# Mutating a nanobody against a Psychrobacter PrtN family protein

Target, a pyocin activator PrtN family protein from Psychrobacter: MTDTNTESILIERYQYNPLIPLKLVADDYLPEIKWETLKERARKQDLPFPVVIGGSKNRSTYHVNVKSLARWIDKVSADADKDHLSMQA

Starting nanobody, numbered sequentially along the chain: QVQLVESGGGLVQAGGSLRLSCAASRSDFNFPYMGWYRQAPGKQRELVADIIGRGRIRYADSVKGRFTIARDNAKNTAYLQMNSLKPEDTAVYYCNALEIWDGSGFLWGQGTQVTVSS

Predicted complex (target, then binder):
Amino acid sequence: MTDTNTESILIERYQYNPLIPLKLVADDYLPEIKWETLKERARKQDLPFPVVIGGSKNRSTYHVNVKSLARWIDKVSADADKDHLSMQA
Amino acid sequence: QVQLVESGGGLVQAGGSLRLSCAASRSDFNFPYMGWYRQAPGKQRELVADIIGRGRIRYADSVKGRFTIARDNAKNTAYLQMNSLKPEDTAVYYCNALEIWDGSGFLWGQGTQVTVSS
């Protein structure tokens, strides 16, 4: 039985960086989406996980906390498990 | 308005292979999660395999090593390659997906029958 949890897997995948550039997260876990659209949704807080927005002047940076990404992955999986049980009525 | 359409099911002899496809009716919808479930007569629907983006994949223990899930993100299409089929794999196979941009939630296809004869 593997004791590895989602957060541990993500930490290893992203080289032990607790803040992951949004573009890398999207490349791995979201369907193809234009970068400008992804940024717009991030600024509106309209992504399924929180995005940390920083940077200086007119240059924004976008990062995802690894714990938040892990929570989203686990929630989607749990929601899918629950949803299929209700669909055979 | 968006629909999931399964294809690729059919009748096959034990030991054979089938490839199921699940395509969304619109390519402009984005589904981070796509999954395959199956339901045999008299049994509860069970997860066969699912995938988040191109990163996280799960398989039921009963299909590990025989089935492979993959996806084409550009087409919002998921594939289930089923090898070394057994009579116990006989079921209706359902595709689902989670849409996250418009709040639609989970969508399900109508199912495709897979029958494995001994």

All structures and binding effects here were computed rather than measured, so however plausible, they remain predictions.

## Round 1: Trp101Phe

Trp101Phe was computed to be strongly unfavorable. In the starting design, this CDR3 tryptophan lay against the target's Ile33, Arg41 and Leu47. Phenylalanine keeps an aromatic face but covers less area. The variant could not be placed reliably on the target, so whether ring size mattered was unclear. The starting design remained the incumbent, the best so far.

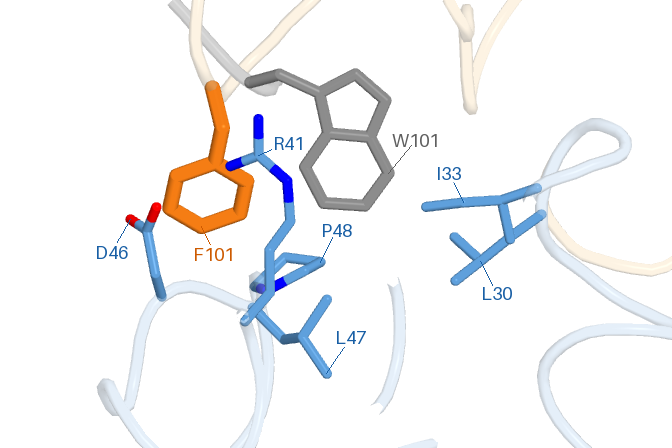
Trp101Phe overlaid on the earlier pose near target Ile33, Arg41 and Leu47, with the old side chain gray, the new one orange and target residues blue. Here and below, any dashes link polar atoms that lie close in one sampled model; the discussion ignores those that don't recur across predictions.

## Round 2: Ile52Val/Arg58Glu

Predicted affinity fell sharply with Ile52Val/Arg58Glu, and the pair was discarded. In CDR2, Ile52 had rested on the target's helical Trp72, Ile73 and Val76, while Arg58 formed a salt bridge with target Asp81. No dependable binding mode emerged. Valine would offer less hydrophobic surface and glutamate could repel the aspartate, so either might have been responsible.

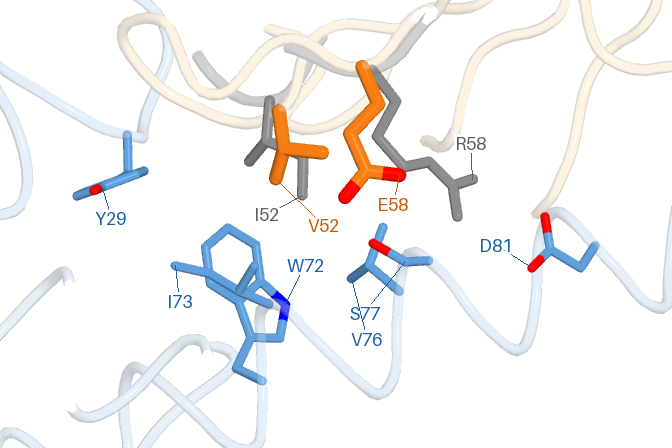
Ile52Val/Arg58Glu overlaid on the earlier pose, with target Trp72, Ile73, Val76 and Asp81.

## Round 3: Tyr33Trp/Gly53Asp/Gly55Glu

Tyr33Trp/Gly53Asp/Gly55Glu gave a much poorer predicted binder and was dropped. Tyr33 in CDR1 had covered target Val76 and Ala80. In CDR2, Gly53 only grazed target Asp28, Tyr29 and Leu30, and Gly55 shared a backbone hydrogen bond with that aspartate. The variant's placement was uncertain. New carboxylates beside target Asp28 are plausible culprits, but so is the bulkier ring.

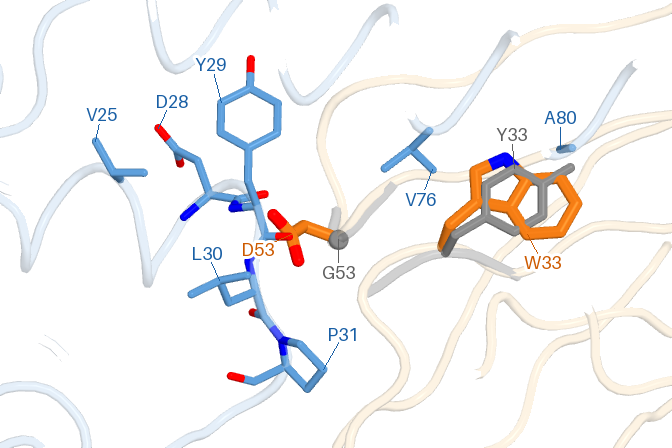
Tyr33Trp and Gly53Asp overlaid on the earlier pose, with target Asp28, Tyr29, Leu30, Val76 and Ala80.

## Round 4: Ile100Val

With Ile100Val alone, computed binding went down steeply, so isoleucine stayed. This CDR3 side chain had leaned on Pro48 in a target loop. Valine is just one carbon smaller, yet the model no longer settled on a trustworthy complex. The extra reach may matter, although so modest a contact hardly explains the size of the drop.

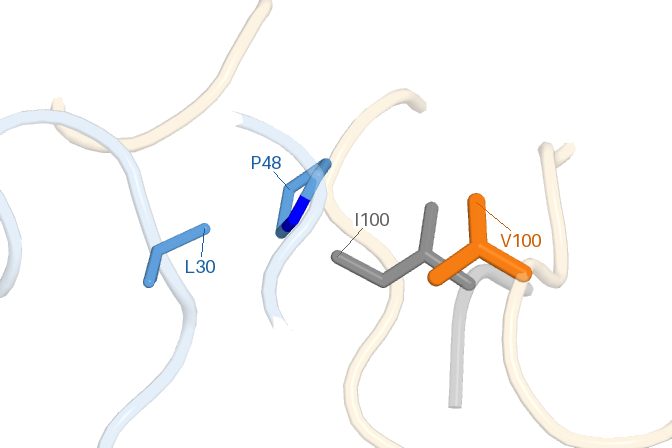
Ile100Val overlaid on the earlier pose, with target Leu30 and Pro48.

## Round 5: Tyr33Phe/Gly53Val

Tyr33Phe/Gly53Val was predicted to destabilize the complex severely and was not kept. Phenylalanine retains the ring that met target Val76 and Ala80, losing only the hydroxyl. Valine adds a branched side chain where glycine had skimmed target residues 28 to 30. Crowding there could explain both this result and round 3, but no reliable structure showed it, and Tyr33 changed both times.

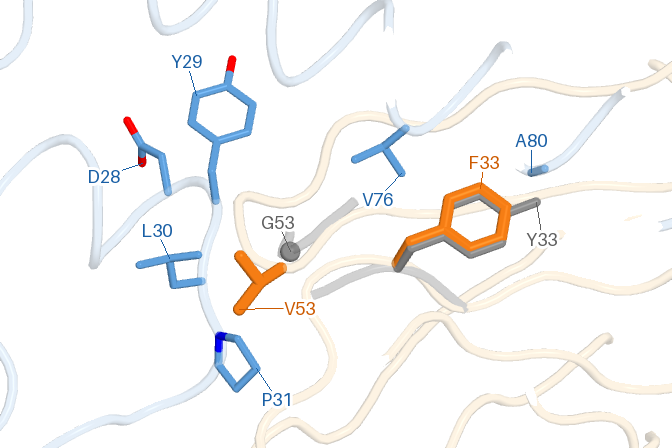
Tyr33Phe/Gly53Val overlaid on the earlier pose, with target Asp28, Tyr29, Leu30, Val76 and Ala80.

## Round 6: Phe31Trp/Gly55Asn/Arg58His

Phe31Trp/Gly55Asn/Arg58His was computed to be highly unfavorable, leaving the incumbent in place. Phe31 in CDR1 had only brushed target Pro31, Gly55 had bonded to the backbone of target Asp28, and Arg58 had paired with target Asp81. Histidine is shorter than arginine and mostly neutral, so it would probably give up that salt bridge. Without a credible complex, the three effects could not be separated.

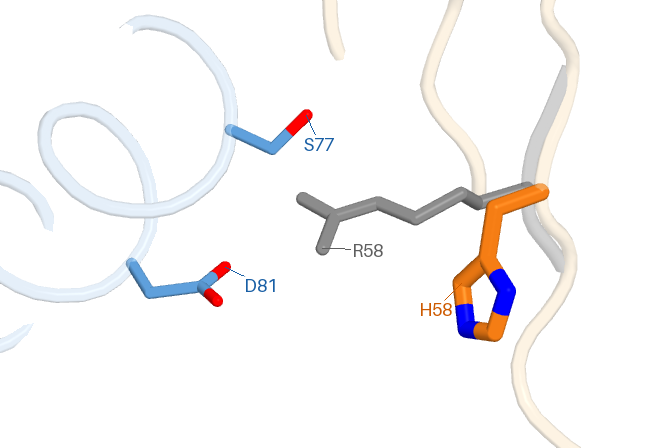
Arg58His overlaid on the earlier pose, with target Ser77 and Asp81.

## Round 7: Pro32Phe/Arg54Asn

Predicted affinity fell with Pro32Phe/Arg54Asn, and both were set aside. The CDR1 proline had nestled among target Leu30, Pro31 and Trp72. Arg54 in CDR2 had lain against target Asp28 and hydrogen-bonded to the backbones of both Asp27 and Asp28. The new arrangement was too uncertain to read. Phenylalanine may overfill the proline's niche, while asparagine removes a positive charge beside acidic residues.

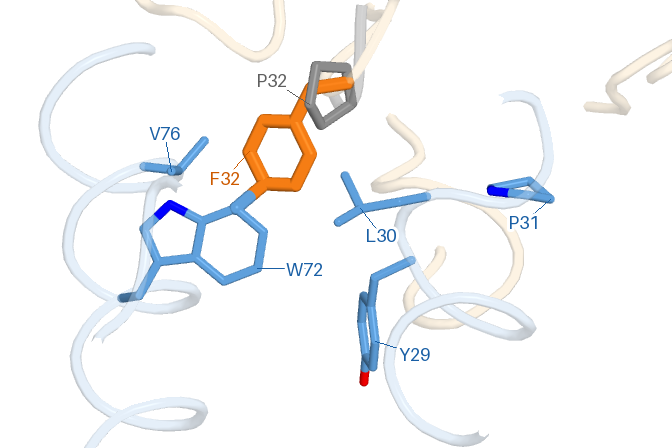
Pro32Phe with target Leu30, Pro31 and Trp72.

## Round 8: Asn30Ile/Arg56Thr/Trp101Phe

Asn30Ile/Arg56Thr/Trp101Phe made a better predicted binder and became the incumbent. In CDR1, Ile30 kept asparagine's contact with target Pro31 and also reached target Ile33, a natural hydrophobic partner. In CDR2, Thr56 stayed against target Ile73 and traded arginine's hydrogen bond to target Ser77 for one to target Tyr29. Phe101 held on to target Arg41 and Leu47, leaving Ile33 and meeting Asp46. Framework Arg45 stopped resting on target Gln88.

Trp101Phe alone had fared very badly in round 1, so its effect evidently depended on the other mutations. Perhaps Ile30 took over coverage of target Ile33, though neither it nor Thr56 was tested separately.

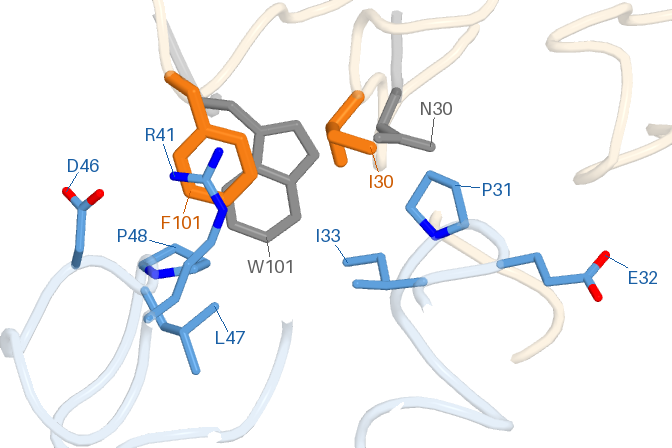
Trp101Phe and Asn30Ile with target Pro31, Ile33, Arg41, Asp46 and Leu47.

## Round 9: Pro32Leu/Phe101Gln

Computed binding went far down with Pro32Leu/Phe101Gln, which was rejected. Leucine replaced the rigid ring beside target Leu30, Pro31 and Trp72, and polar glutamine replaced the aromatic face on target Arg41, Asp46 and Leu47. No convincing docked structure resulted. A looser CDR1, weaker nonpolar contact from CDR3, or both could account for it.

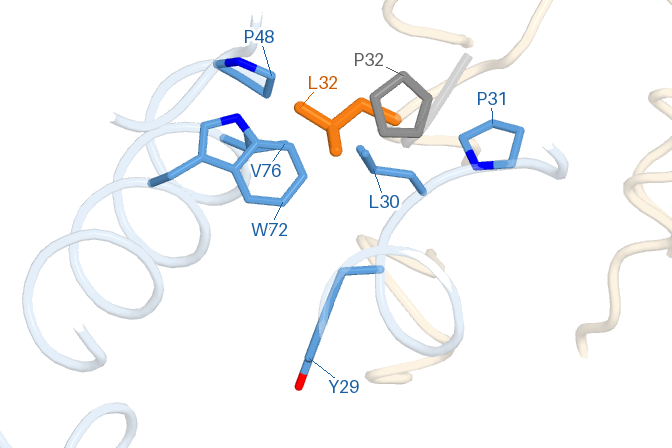
Pro32Leu overlaid on the earlier pose, with target Leu30, Pro31 and Trp72.

## Round 10: Phe31Leu/Phe101Trp

Phe31Leu/Phe101Trp was predicted to destabilize the complex greatly, and the incumbent stood. Phe31 had hardly met target Pro31, whereas Phe101 sat on target Arg41, Asp46 and Leu47. The variant's position could not be trusted. Tryptophan had worked at 101 in the starting design, which raises the possibility that Phe31 supports CDR1 from within. However, the larger ring might also suit the new background poorly.

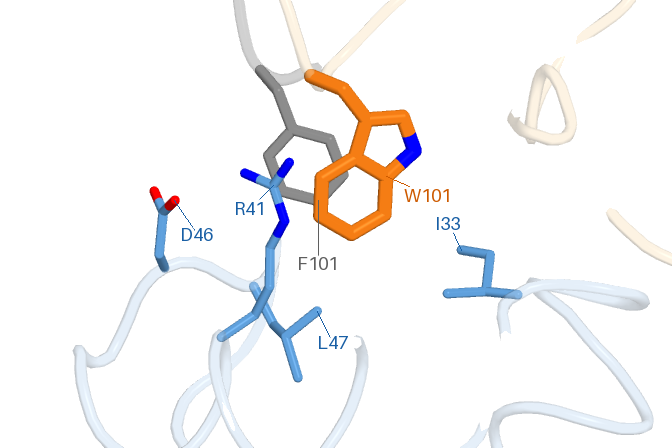
Phe101Trp with target Ile33, Arg41, Asp46 and Leu47.

## Round 11: Gly55His/Ile100Met/Phe106Arg

Gly55His/Ile100Met/Phe106Arg was computed to be unfavorable and went no further. In the incumbent, Gly55's backbone hydrogen-bonded to target Arg13 and Asp28, but histidine made only glancing contact with them. Met100 still met target Pro48. In CDR3, Phe106 had spanned target Asp79, Ala80 and Asp83; arginine kept the latter two and formed a salt bridge with Asp83.

Elsewhere, binder Ile30 and Pro32 lost contact with target Pro31, and Arg54 lost its bond to target Asp27. The new charge pair apparently did not make up for these losses.

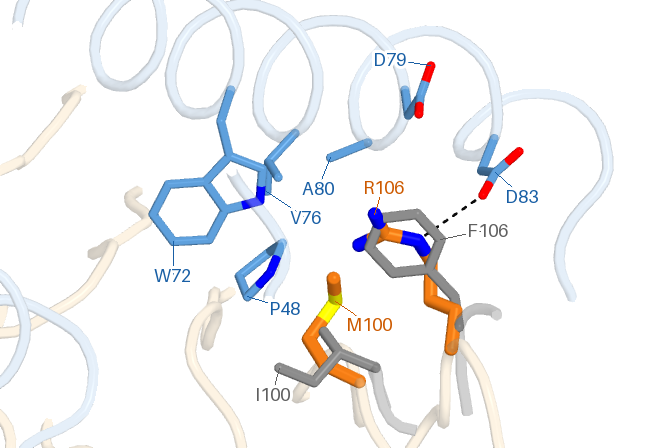
Phe106Arg and Ile100Met with target Pro48, Asp79, Ala80 and Asp83.

## Round 12: Ile30Glu/Phe31Ile

Ile30Glu/Phe31Ile produced a far poorer predicted binder, so neither was retained. Glutamate put a charge where isoleucine had met the target's nonpolar Pro31 and Ile33, plausibly a poor match. Phe31, only marginally in contact with that proline, lost its aromatic ring. The model offered no firm placement to distinguish these effects.

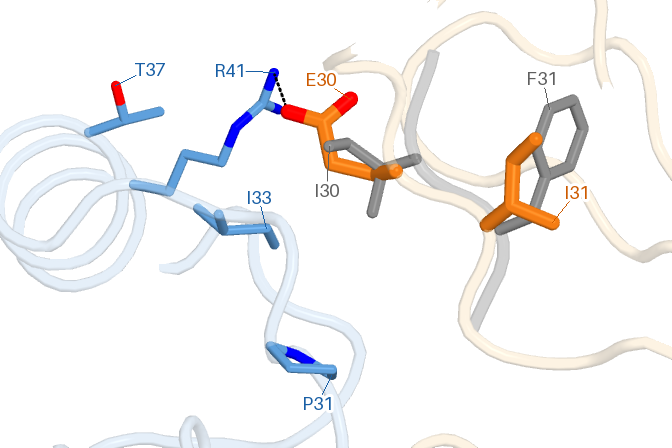
Ile30Glu/Phe31Ile with target Pro31, Ile33, Thr37 and Arg41.

## Round 13: Ile52Phe

Ile52Phe lowered predicted affinity, and isoleucine was kept. The ring touched the same target residues as before: Tyr29, Trp72, Ile73 and Val76. Framework Tyr37 gained a hydrogen bond to target Asp81 and Phe101 reached target Ile33, but binder Ile30 and Pro32 both came away from target Pro31. This suggests that the larger side chain shifted the nanobody rather than filling spare room.

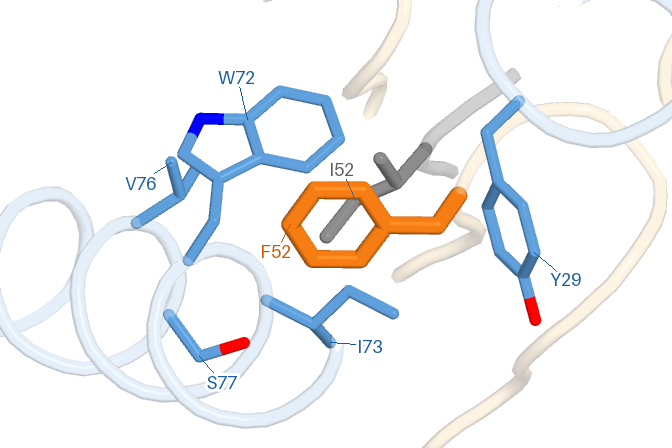
Ile52Phe with target Tyr29, Trp72, Ile73 and Val76.

## Round 14: Gly55Arg/Arg58Asp

Gly55Arg/Arg58Asp was computed to be very unfavorable and was abandoned. Gly55 had bonded through its backbone to target Arg13 and Asp28, while Arg58 lay along target Ser77 and paired with Asp81. No reliable complex was obtained, but each mutation could have brought like charges together: arginine near target Arg13, and aspartate near target Asp81.

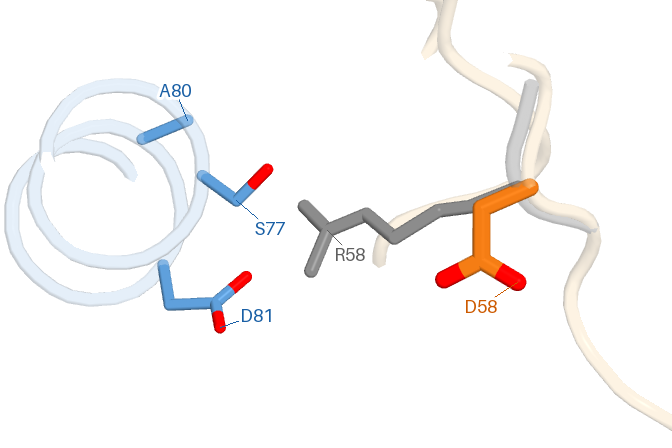
Arg58Asp overlaid on the earlier pose, with target Ser77, Ala80 and Asp81.

## Round 15: Gly55Val

Predicted affinity rose with Gly55Val, which was carried forward. Glycine's backbone hydrogen bonds gave way to side-chain contact with target Arg13, Asp28 and Tyr29, while binder Pro32 lost touch with target Pro31. As the only mutation, valine earns the credit. A compact nonpolar group seems to fit this patch, and the added packing presumably outweighed the lost bonds. The earlier glutamate, asparagine, histidine and arginine were all more polar, though each came with other mutations.

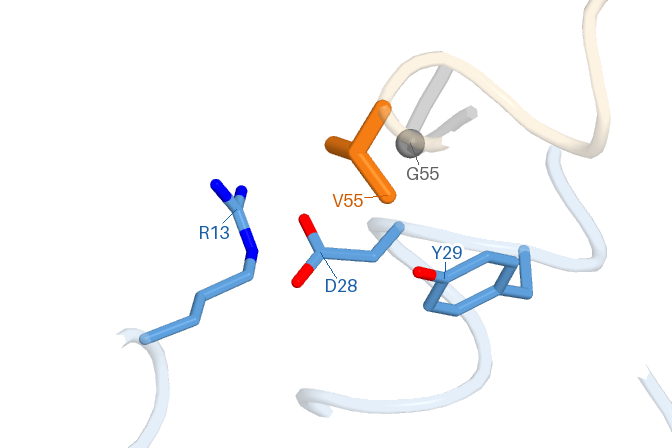
Gly55Val with target Arg13, Asp28 and Tyr29.

## Round 16: Phe29Val/Glu99Pro

Phe29Val/Glu99Pro was predicted to stabilize the complex and joined the incumbent. Neither position 29 in CDR1 nor 99 in CDR3 made lasting contact with the target before or after, so contacts do not explain the gain. Proline might stiffen CDR3, losing glutamate might help near an acidic surface, or valine might reshape CDR1.

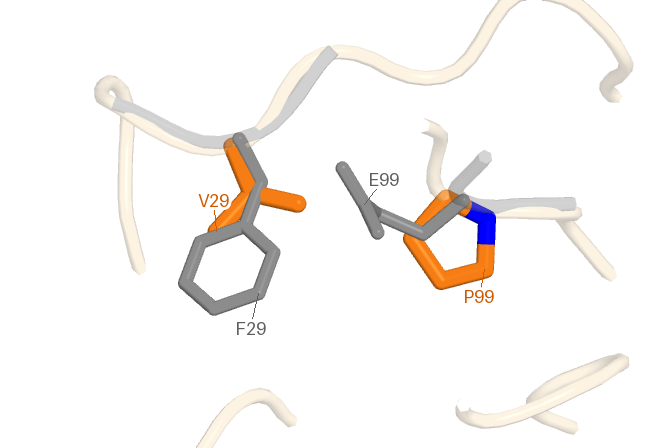
Phe29Val/Glu99Pro, with no target residue close enough to be drawn.

## Round 17: Pro32Ser/Arg58Ile

Computed binding went down with Pro32Ser/Arg58Ile, and the incumbent was unchanged. Serine still met target Trp72 but lost proline's contact with target Leu30. Isoleucine made no sustained target contact, giving up both Ser77 and the Asp81 salt bridge. Framework Arg45 gained contact with target His84, apparently too little to compensate.

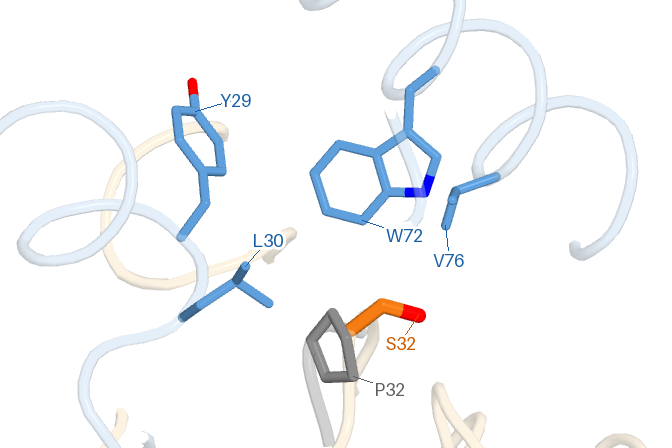
Pro32Ser with target Tyr29, Leu30, Trp72 and Val76.

## The resulting design

The best design came from round 16 and carried Phe29Val/Asn30Ile/Gly55Val/Arg56Thr/Glu99Pro/Trp101Phe. It was a far better predicted binder than the start, although its modelled interface was only moderately confident.

Final sequence: QVQLVESGGGLVQAGGSLRLSCAASRSDVIFPYMGWYRQAPGKQRELVADIIGRVTIRYADSVKGRFTIARDNAKNTAYLQMNSLKPEDTAVYYCNALPIFDGSGFLWGQGTQVTVSS

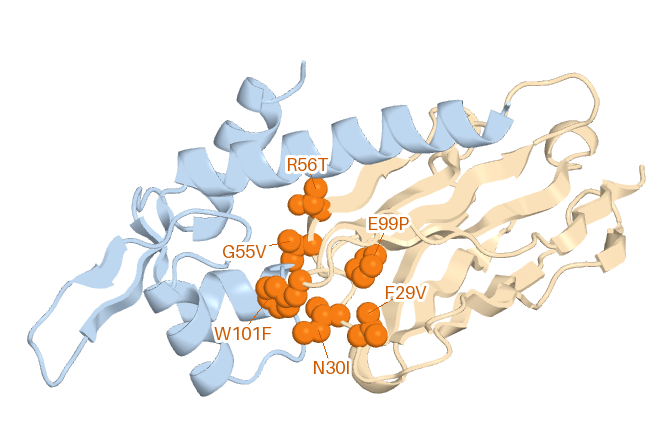
The whole final complex, with the target pale blue, the binder pale orange and side chains that differ from the start shown as orange spheres.

## What this target wants from a binder

The predictions favor well-fitted nonpolar side chains at the center: binder Ile52 on target Tyr29, Trp72, Ile73 and Val76, Pro32 on target Leu30 and Trp72, and Tyr33 on target Val76 and Ala80. On the target's loops, they favor Ile30 against Ile33, the full reach of Ile100 against Pro48, and an aromatic at 101 against Leu47 and nearby Arg41. Phenylalanine served there only alongside Ile30 and Thr56.

Around target Tyr29, the modelled preference is for compact Val55 and hydrogen-bonding Thr56, with binder Arg54 engaging target Asp27 and Asp28 and Arg58 pairing with target Asp81. Binder Phe106 covers the helix at target Asp79, Ala80 and Asp83. Framework Tyr37, Arg45 and Trp108 continue along it toward target His84, Met87 and Gln88, but were never varied.

The clearest changes to avoid, by these predictions, are shortening Ile100 and enlarging Ile52. Every variant that replaced Phe31, Pro32, Tyr33, Gly53 or Arg58 also lost ground, as did those putting acids at 30 or 55. All of those came in combinations, so they are cautions rather than isolated effects.